Q: What surface does this nanobody cover on its target, a DUF7674 domain-containing protein from an unclassified Collinsella?

Target sequence, possibly a single domain: MTEHELNAILMDAFPELKEELTLYMEEDGDGMDTGCFLTHEDVLHPFIDQAFKDEDQQILKRVGAYVERLLNLNDEYAENVAIVGIVEWIALDRPPLASLIPFGPKAQAAISEYRAEGNAQ

Starting nanobody: QVQLQESGGGLVQPGGSLRLSCAASGSRFTIVSMGWYRQAPGKQREQVATIFGRVRRDYADSVKGRFTISRDNAKNTVYLQMNSLKPEDTAVYYCNARSYDSRGLYYDSWGQGTQVTVSS

Predicted starting complex, target first:
């Protein structure tokens, strides 16, 4: 799938980010064709961090659903963004957040791999 | 696109060790996997070890237990620790990175290779 299509899915899942994503894409990117690692890392990650700080369980529930939605697309780009761009960041850099997000089964399998690899060093 | 610089190859006796390094540089990019491939004279290039993201590692059966891949994300550098080296490990070792740039374009990038020779 294209950057445009995946960015549209991001905006659909998080309508409250639409203005910030639009500004980011115009100032630092190529509009809707902006690379999805950038939109997720620079806009979605701070939004998730704020939801954790605010104890906003509704947003955290939507994050879990969003990750599973991407993984269910059966698309390599969407999977790379979901796993490397979101799940890995949460599991390795935000461990308390990993316990609070109700991840679906595909994301849980990936998280289990990160914990096993971390223990093995 | 990403540019890869390998180092650490050389001549070593059987049973010895070497540590290969590969540094990635370039414009803003996200590396989703890095790894090492090798090619002996007259053979096809084969996977040795890869790391997906920062943690998920995959090894060729012939190197399991002897080689360890690791990644330093702060430096965008991958390492291959090669222990208990055997003459059959003699090859040119190539670093590989798979990445997406700021526009989401995919790159399958290769280094120029570093020679590893295991000989008495």
């Amino acid at each position: 799938m294209t950057e445009h299509e995946l960015n549209a899915i991001l905006m659909d899942a998080f309508p409250e980010l639409k203005e910030e994503l639009t500004l980011y894409m115009e100032e630092d990117g190529d509009g809707m064709d902006t690379g999805c690692f950038l939109t997720h890392e620079d806009v979605l990650h701070p939004f998730i961090d704020q939801a954790f700080k605010d104890e906003d369980q509704q947003i955290l529930k939507r994050v879990g659903a969003y990750v599973e939605r991407l993984l269910n697309l059966n698309d390599e780009y969407a999977e790379n963004v979901a796993i490397v761009g979101i799940v890995e960041w949460i599991a390795l850099d935000r461990p308390p957040l990993a316990s609070l997000i109700p991840f679906g089964p595909k994301a849980q399998a990936a998280i289990s791999e990160y914990r096993a690899e971390g223990n093995a060093q | 696109q990403v540019q890869l610089q390998e180092s650490g190859g050389g001549l070593v006796q059987p049973g010895g060790s070497l540590r290969l390094s590969c540094a990635a540089s370039g414009s803003r990019f996200t590396i989703v996997s890095m790894g090492w491939y090798r090619q002996a004279p007259g053979k096809q290039r084969e996977q040795v070890a890869t790391i997906f993201g920062r943690v998920r590692r995959d090894y060729a059966d012939s190197v399991k237990g002897r080689f360890t891949i690791s990644r330093d994300n702060a430096k965008n550098t991958v390492y291959l620790q090669m222990n208990s080296l055997k003459p059959e490990d003699t090859a040119v070792y190539y670093c590989n990175a798979r990445s997406y740039d700021s526009r989401g374009l995919y790159y399958d990038s290769w280094g120029q290779g570093t020679q590893v020779t295991v000989s008495s």

A: A largely helical face, where the target's F37, L38, Y77, I83, V84 and L92 offer hydrophobic surface among acidic residues such as D30, E41, D42, E88 and D93. Numbering runs sequentially along each chain, with no antibody scheme. All structures and outcomes here are model predictions, untested by experiment.

Q: Each design is compared with the incumbent, the best so far. What does T30F do in the binder's CDR1?

A: T30 rests against the target's F37. With phenylalanine, predicted affinity rises, and this design becomes the incumbent. F30 reaches F37, L38 and E41, probably covering more hydrophobic surface than threonine can. The binder's R28 gains a salt bridge to E41, while R56 loses one to the target's E113.

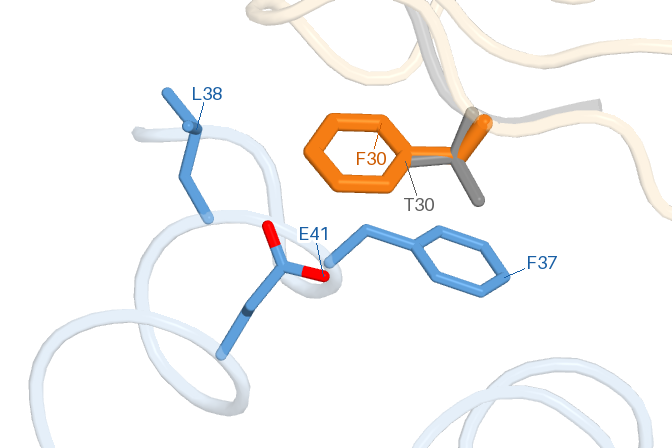
T30F beside the target's F37, L38 and E41, with the old side chain gray, the new one orange and target residues blue. These views use one predicted model apiece and draw its polar contacts as dashes; some don't hold up in repeat predictions, and the text doesn't count them.

Q: What about Y100T in CDR3?

A: Y100 lies against the target's F37, Y77 and N80 and hydrogen-bonds to N80. The replacement is a large predicted loss, and the model cannot place the binder reliably. Threonine keeps a hydroxyl but presumably lacks the reach and flat surface to span these residues.

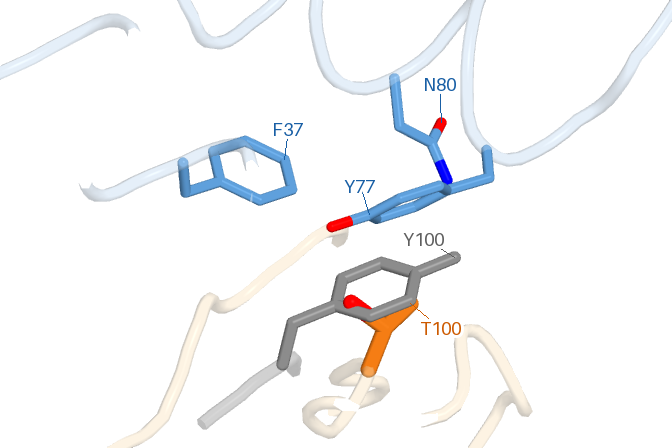
Y100T overlaid on the incumbent's pose, with the target's F37, Y77 and N80.

Q: And F52Y together with G53Y, in CDR2?

A: F52 sits on the target's I83 and V84, while G53 only grazes V84 and E88. Predicted affinity is about unchanged, so the incumbent stays. Y52 has no lasting contact, but Y53 covers I83, V84 and N80 and hydrogen-bonds to N80. One ring seems to take over from the other. Elsewhere, the binder's V32 leaves V84 and S102 loses its backbone hydrogen bond to the target's G35.

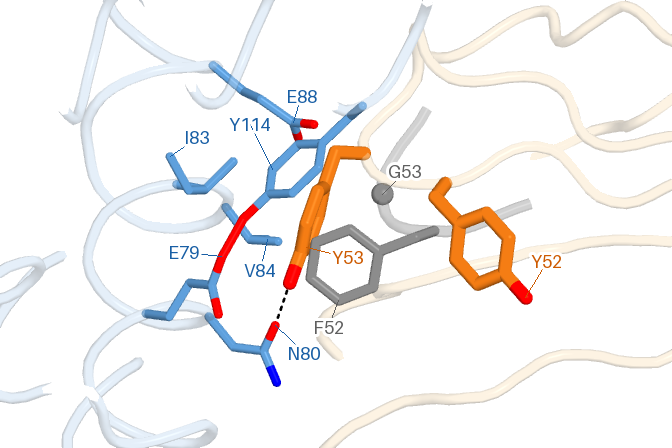
F52Y and G53Y near the target's N80, I83, V84 and E88.

Q: How does R28Q fare in CDR1?

A: R28 leans on the target's L38 and forms salt bridges with E41 and D42. With glutamine, the design is much less likely to bind, by the model, and has no dependable pose. The likely cause is losing a long, positive side chain beside these acids.

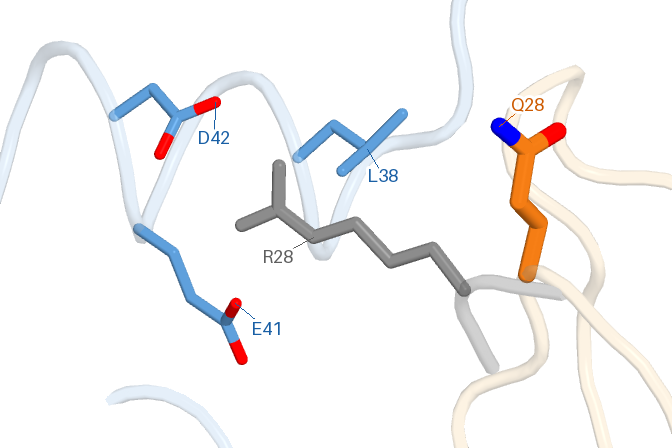
R28Q with the target's L38, E41 and D42.

Q: What happens with G104A in CDR3?

A: G104 only brushes the target's E3, G35 and Y77. Predicted affinity falls sharply, and the binder's position becomes uncertain. Such faint contacts do not explain this. The loop may need a backbone shape that favors glycine, or lack room for a methyl group.

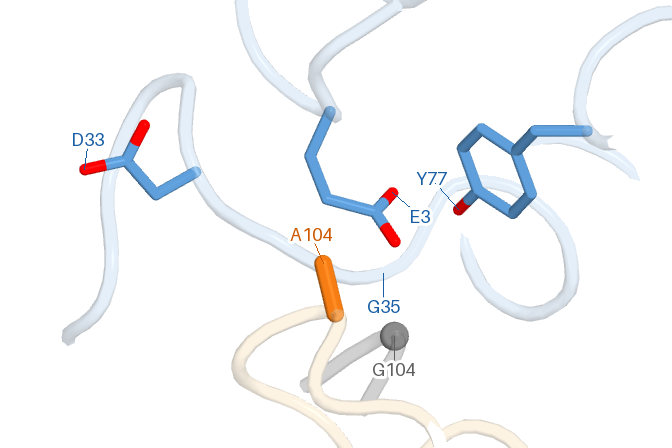
G104A near the target's E3, D33, G35 and Y77.

Q: What does F52L do?

A: The incumbent's F52 covers the target's I83 and V84. Leucine is expected to bind about as well and is not carried forward. L52 keeps only V84. Among other shifts, the binder's F30 moves from L38 to V84, Y100 loses N80, and R56 regains its salt bridge to E113. A smaller hydrophobic residue seems adequate here.

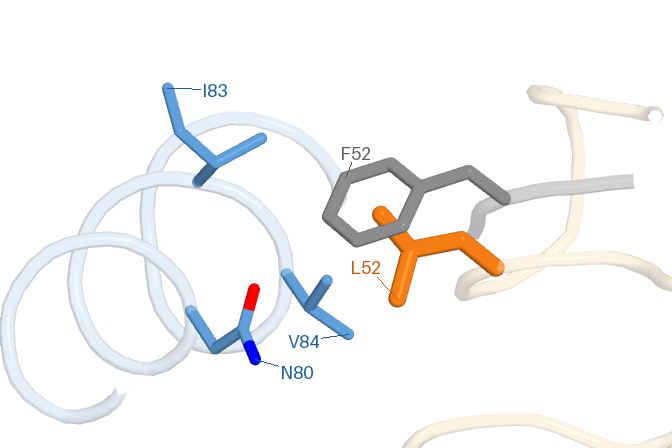
F52L beside the target's N80, I83 and V84.

Q: And Y100W?

A: This replaces the tyrosine that touches the target's F37 and Y77 and hydrogen-bonds to N80. It is expected to hurt badly, and no trustworthy pose emerges. Since threonine also fares poorly, the site probably suits tyrosine's particular shape and hydroxyl, which a larger ring does not reproduce.

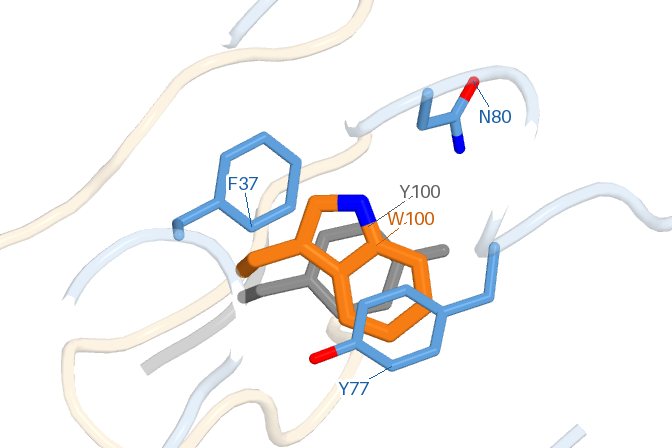
Y100W with the target's F37, Y77 and N80.

Q: What comes of pairing S102K with L105I in CDR3?

A: In the incumbent, S102 touches the target's L38 and makes a backbone hydrogen bond with G35, while L105 has no regular contact. The pair is a predicted gain, and both replacements are carried forward. K102 keeps the backbone bond but leaves L38, I105 skims the target's E3, and the binder's R57 loses its salt bridge to E117. These contacts do not explain the gain. Extra positive charge may suit this acidic face, but neither replacement can be credited alone.

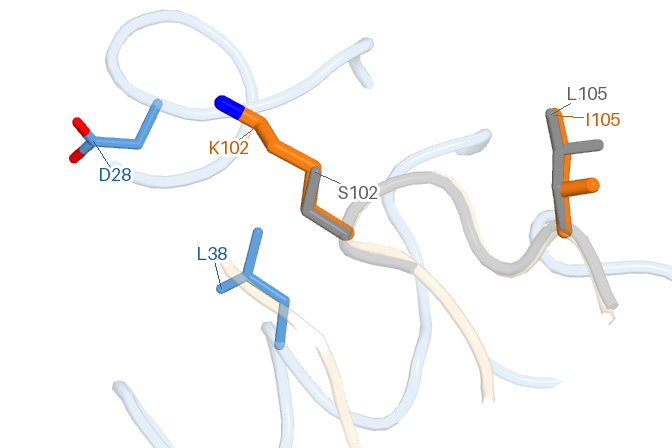
S102K and L105I, shown with the target's D28 and L38.

Q: How about R57Y in CDR2?

A: R57 now makes only glancing contact with the target's E117. Predicted affinity holds roughly level, and the incumbent remains. Tyrosine is just as loosely engaged, suggesting that this position contributes little.

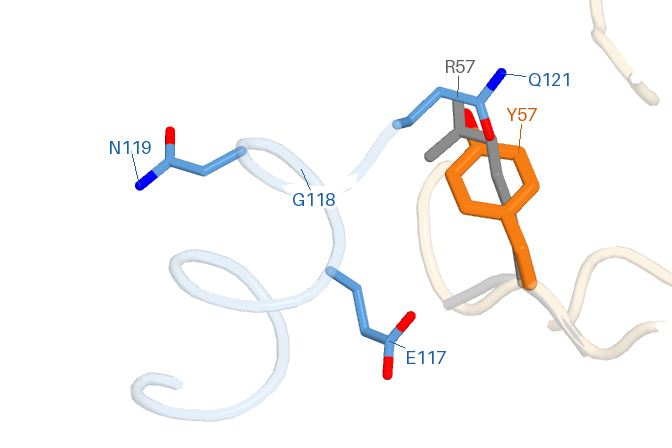
R57Y near the target's E117, G118, N119 and Q121.

Q: What if F30T is combined with R103G?

A: F30 lies across the target's F37, L38 and E41, and R103 in CDR3 forms a salt bridge with the target's D30. This design is expected to be a much weaker binder, and its placement is unresolved. It gives up both a hydrophobic ring and a charge pair, so the result cannot be assigned to either alone.

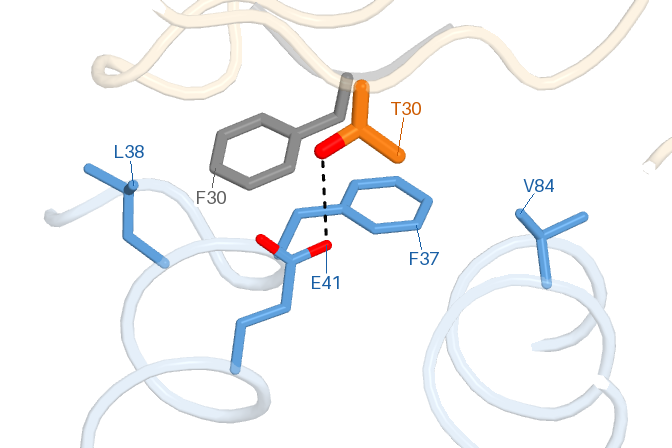
F30T with the target's F37, L38, E41 and V84.

Q: What does G53T do?

A: G53 lightly touches the target's V84 and E88. Threonine brings a large predicted loss, with no convincing pose. Tyrosine is tolerated here alongside F52Y, so size alone is an unlikely explanation. Threonine's branching close to the backbone may strain the loop, or the site may accept a side chain only when position 52 also changes.

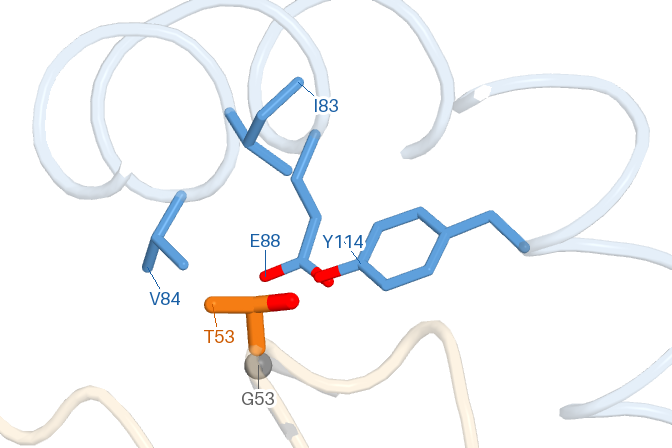
G53T superimposed on the incumbent's pose, with the target's I83, V84, E88 and Y114.

Q: And F52K with V55S, both in CDR2?

A: F52 contacts the target's I83 and V84, and V55 contacts L92 and Y114. Predicted affinity falls steeply, and the model finds no arrangement it trusts. Putting charged and polar groups against these largely hydrophobic residues is probably costly, though the two effects cannot be separated.

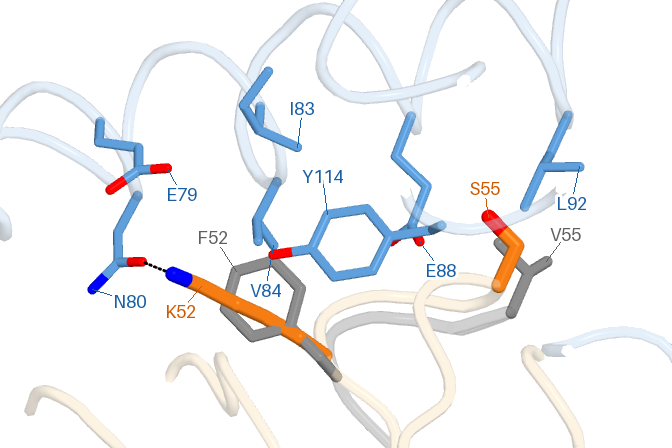
F52K and V55S near the target's I83, V84, L92 and Y114.

Q: What about R54H in the same loop?

A: R54 runs along the target's E88 and L92, hydrogen-bonds to E88 through its backbone, and forms a salt bridge with D93. By the model, the histidine design is far less likely to bind, and its pose is uncertain. Shorter and mostly uncharged, histidine probably cannot both cover L92 and pair with D93.

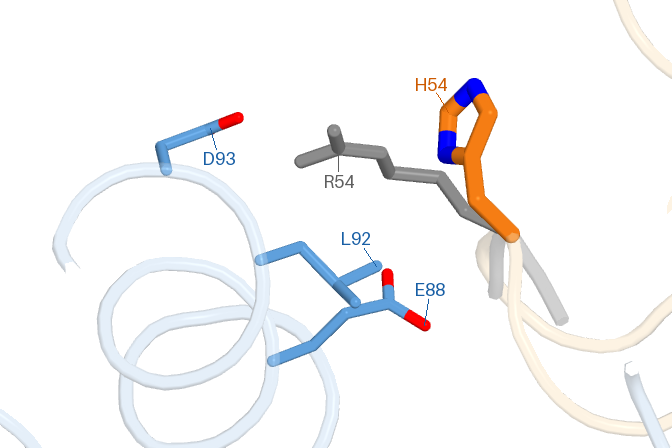
R54H laid onto the incumbent's pose, with the target's E88, L92 and D93.

Q: How does R103Y fare?

A: R103 pairs with the target's D30. The replacement is expected to hurt considerably. Y103 still touches D30 but cannot form a salt bridge, which suggests that charge matters here. A regained bridge from the binder's R57 to E117 and contact from K102 to L38 do not compensate.

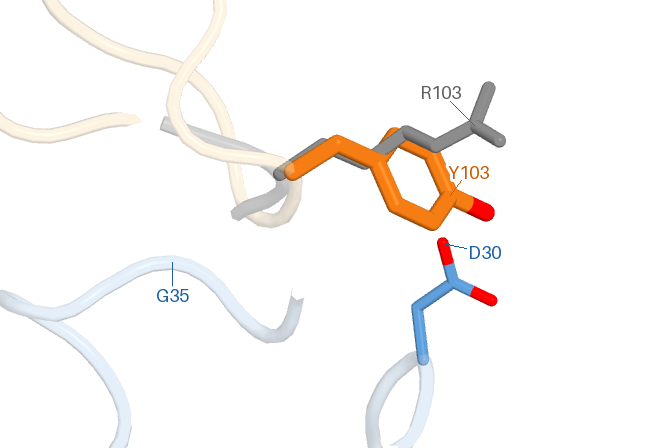
R103Y beside the target's D30 and G35.

Q: What happens with V55F?

A: V55 sits against the target's L92 and Y114. The result is a large predicted loss. F55 keeps both contacts and adds E88, while the binder's K102 picks up L38, so the contacts do not account for it. The ring may crowd the site or shield E88's charge from water.

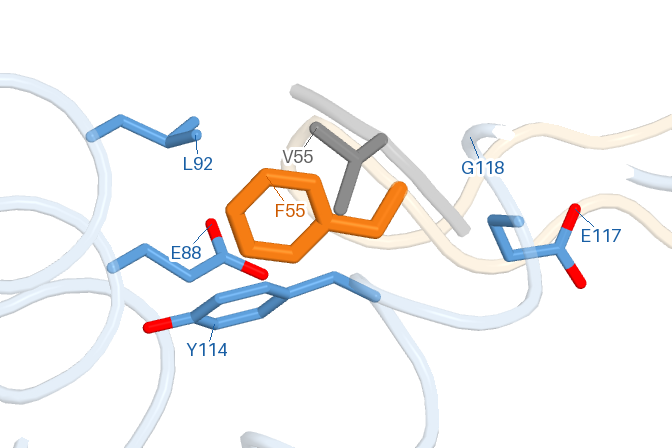
V55F among the target's E88, L92, Y114 and E117.

Q: And F30T by itself?

A: This removes the ring that covers the target's F37, L38 and E41. Predicted affinity falls a long way. T30 keeps F37 and hydrogen-bonds to E41 but misses L38, which the binder's K102 now touches. The hydrogen bond apparently cannot replace the ring's packing. This replacement alone could therefore explain the loss seen when it is paired with R103G.

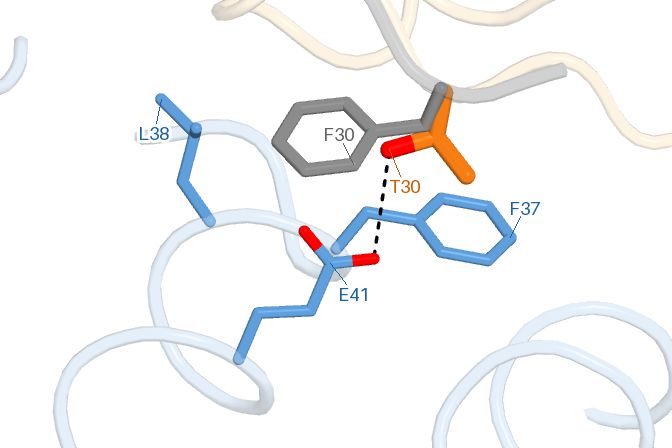
F30T next to the target's F37, L38 and E41.

Q: What does Y106L do in CDR3?

A: Y106 has no persistent contact with the target. The design is expected to be a stronger binder and becomes the incumbent. L106 also stays clear of the target, but the binder's R98 gains a salt bridge to the target's E76. The effect is probably indirect, perhaps through loop shape or extra room for R98.

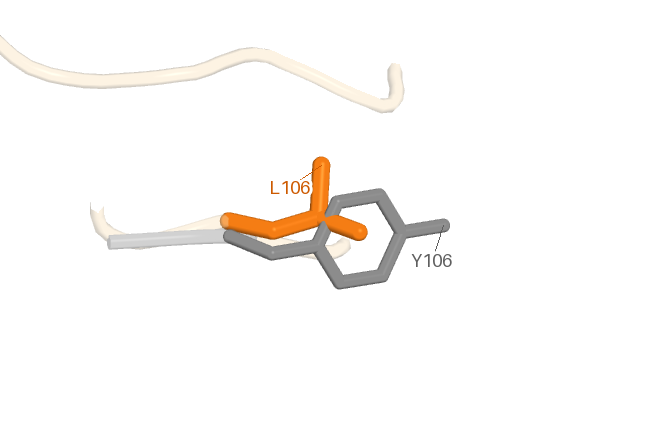
Y106L, with no target residue close enough to be drawn.

Q: Which design is best overall?

A: The one carrying T30F, S102K, L105I and Y106L. It is predicted to be a much stronger binder than the start, with moderate confidence in the modelled interface.

Final nanobody: QVQLQESGGGLVQPGGSLRLSCAASGSRFFIVSMGWYRQAPGKQREQVATIFGRVRRDYADSVKGRFTISRDNAKNTVYLQMNSLKPEDTAVYYCNARSYDKRGILYDSWGQGTQVTVSS

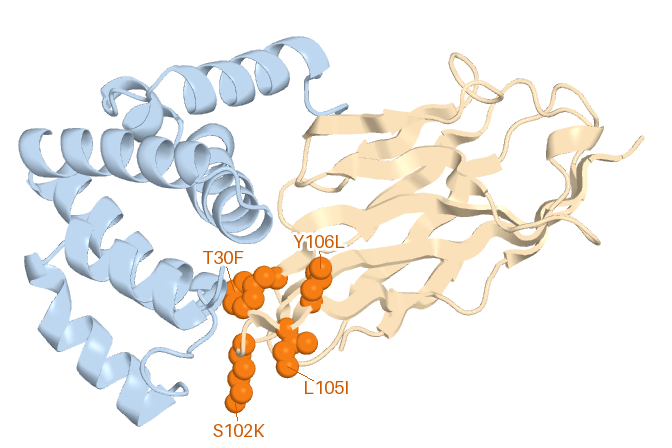
The final complex, with the target pale blue, the binder pale orange and side chains that differ from the start as orange spheres.

Q: What does this target want from a binder?

A: The predictions favor well-fitted hydrophobic contacts flanked by positive charges. On the binder, that means phenylalanine at 30 over the target's F37 and L38, and tyrosine at 100 against F37, Y77 and N80. The target's I83 and V84 suit hydrophobic cover from position 52, where leucine also serves, or from tyrosine at 53 when paired with F52Y. Compact valine is favored at 55, beside the target's Y114.

Arginine is favored at binder position 28 for the target's E41 and D42, and at 54 for D93. It is also preferred at 103, although its bridge to D30 is not evident in the final model. In CDR3, the predictions favor K102 with I105, keeping the backbone bond to G35, and L106, which accompanies R98's bridge to E76.

They argue against neutralizing arginines 28, 54 or 103, putting threonine at 30, 53 or 100, enlarging 55 or 100, making 52 and 55 polar together, or replacing G104 even with alanine.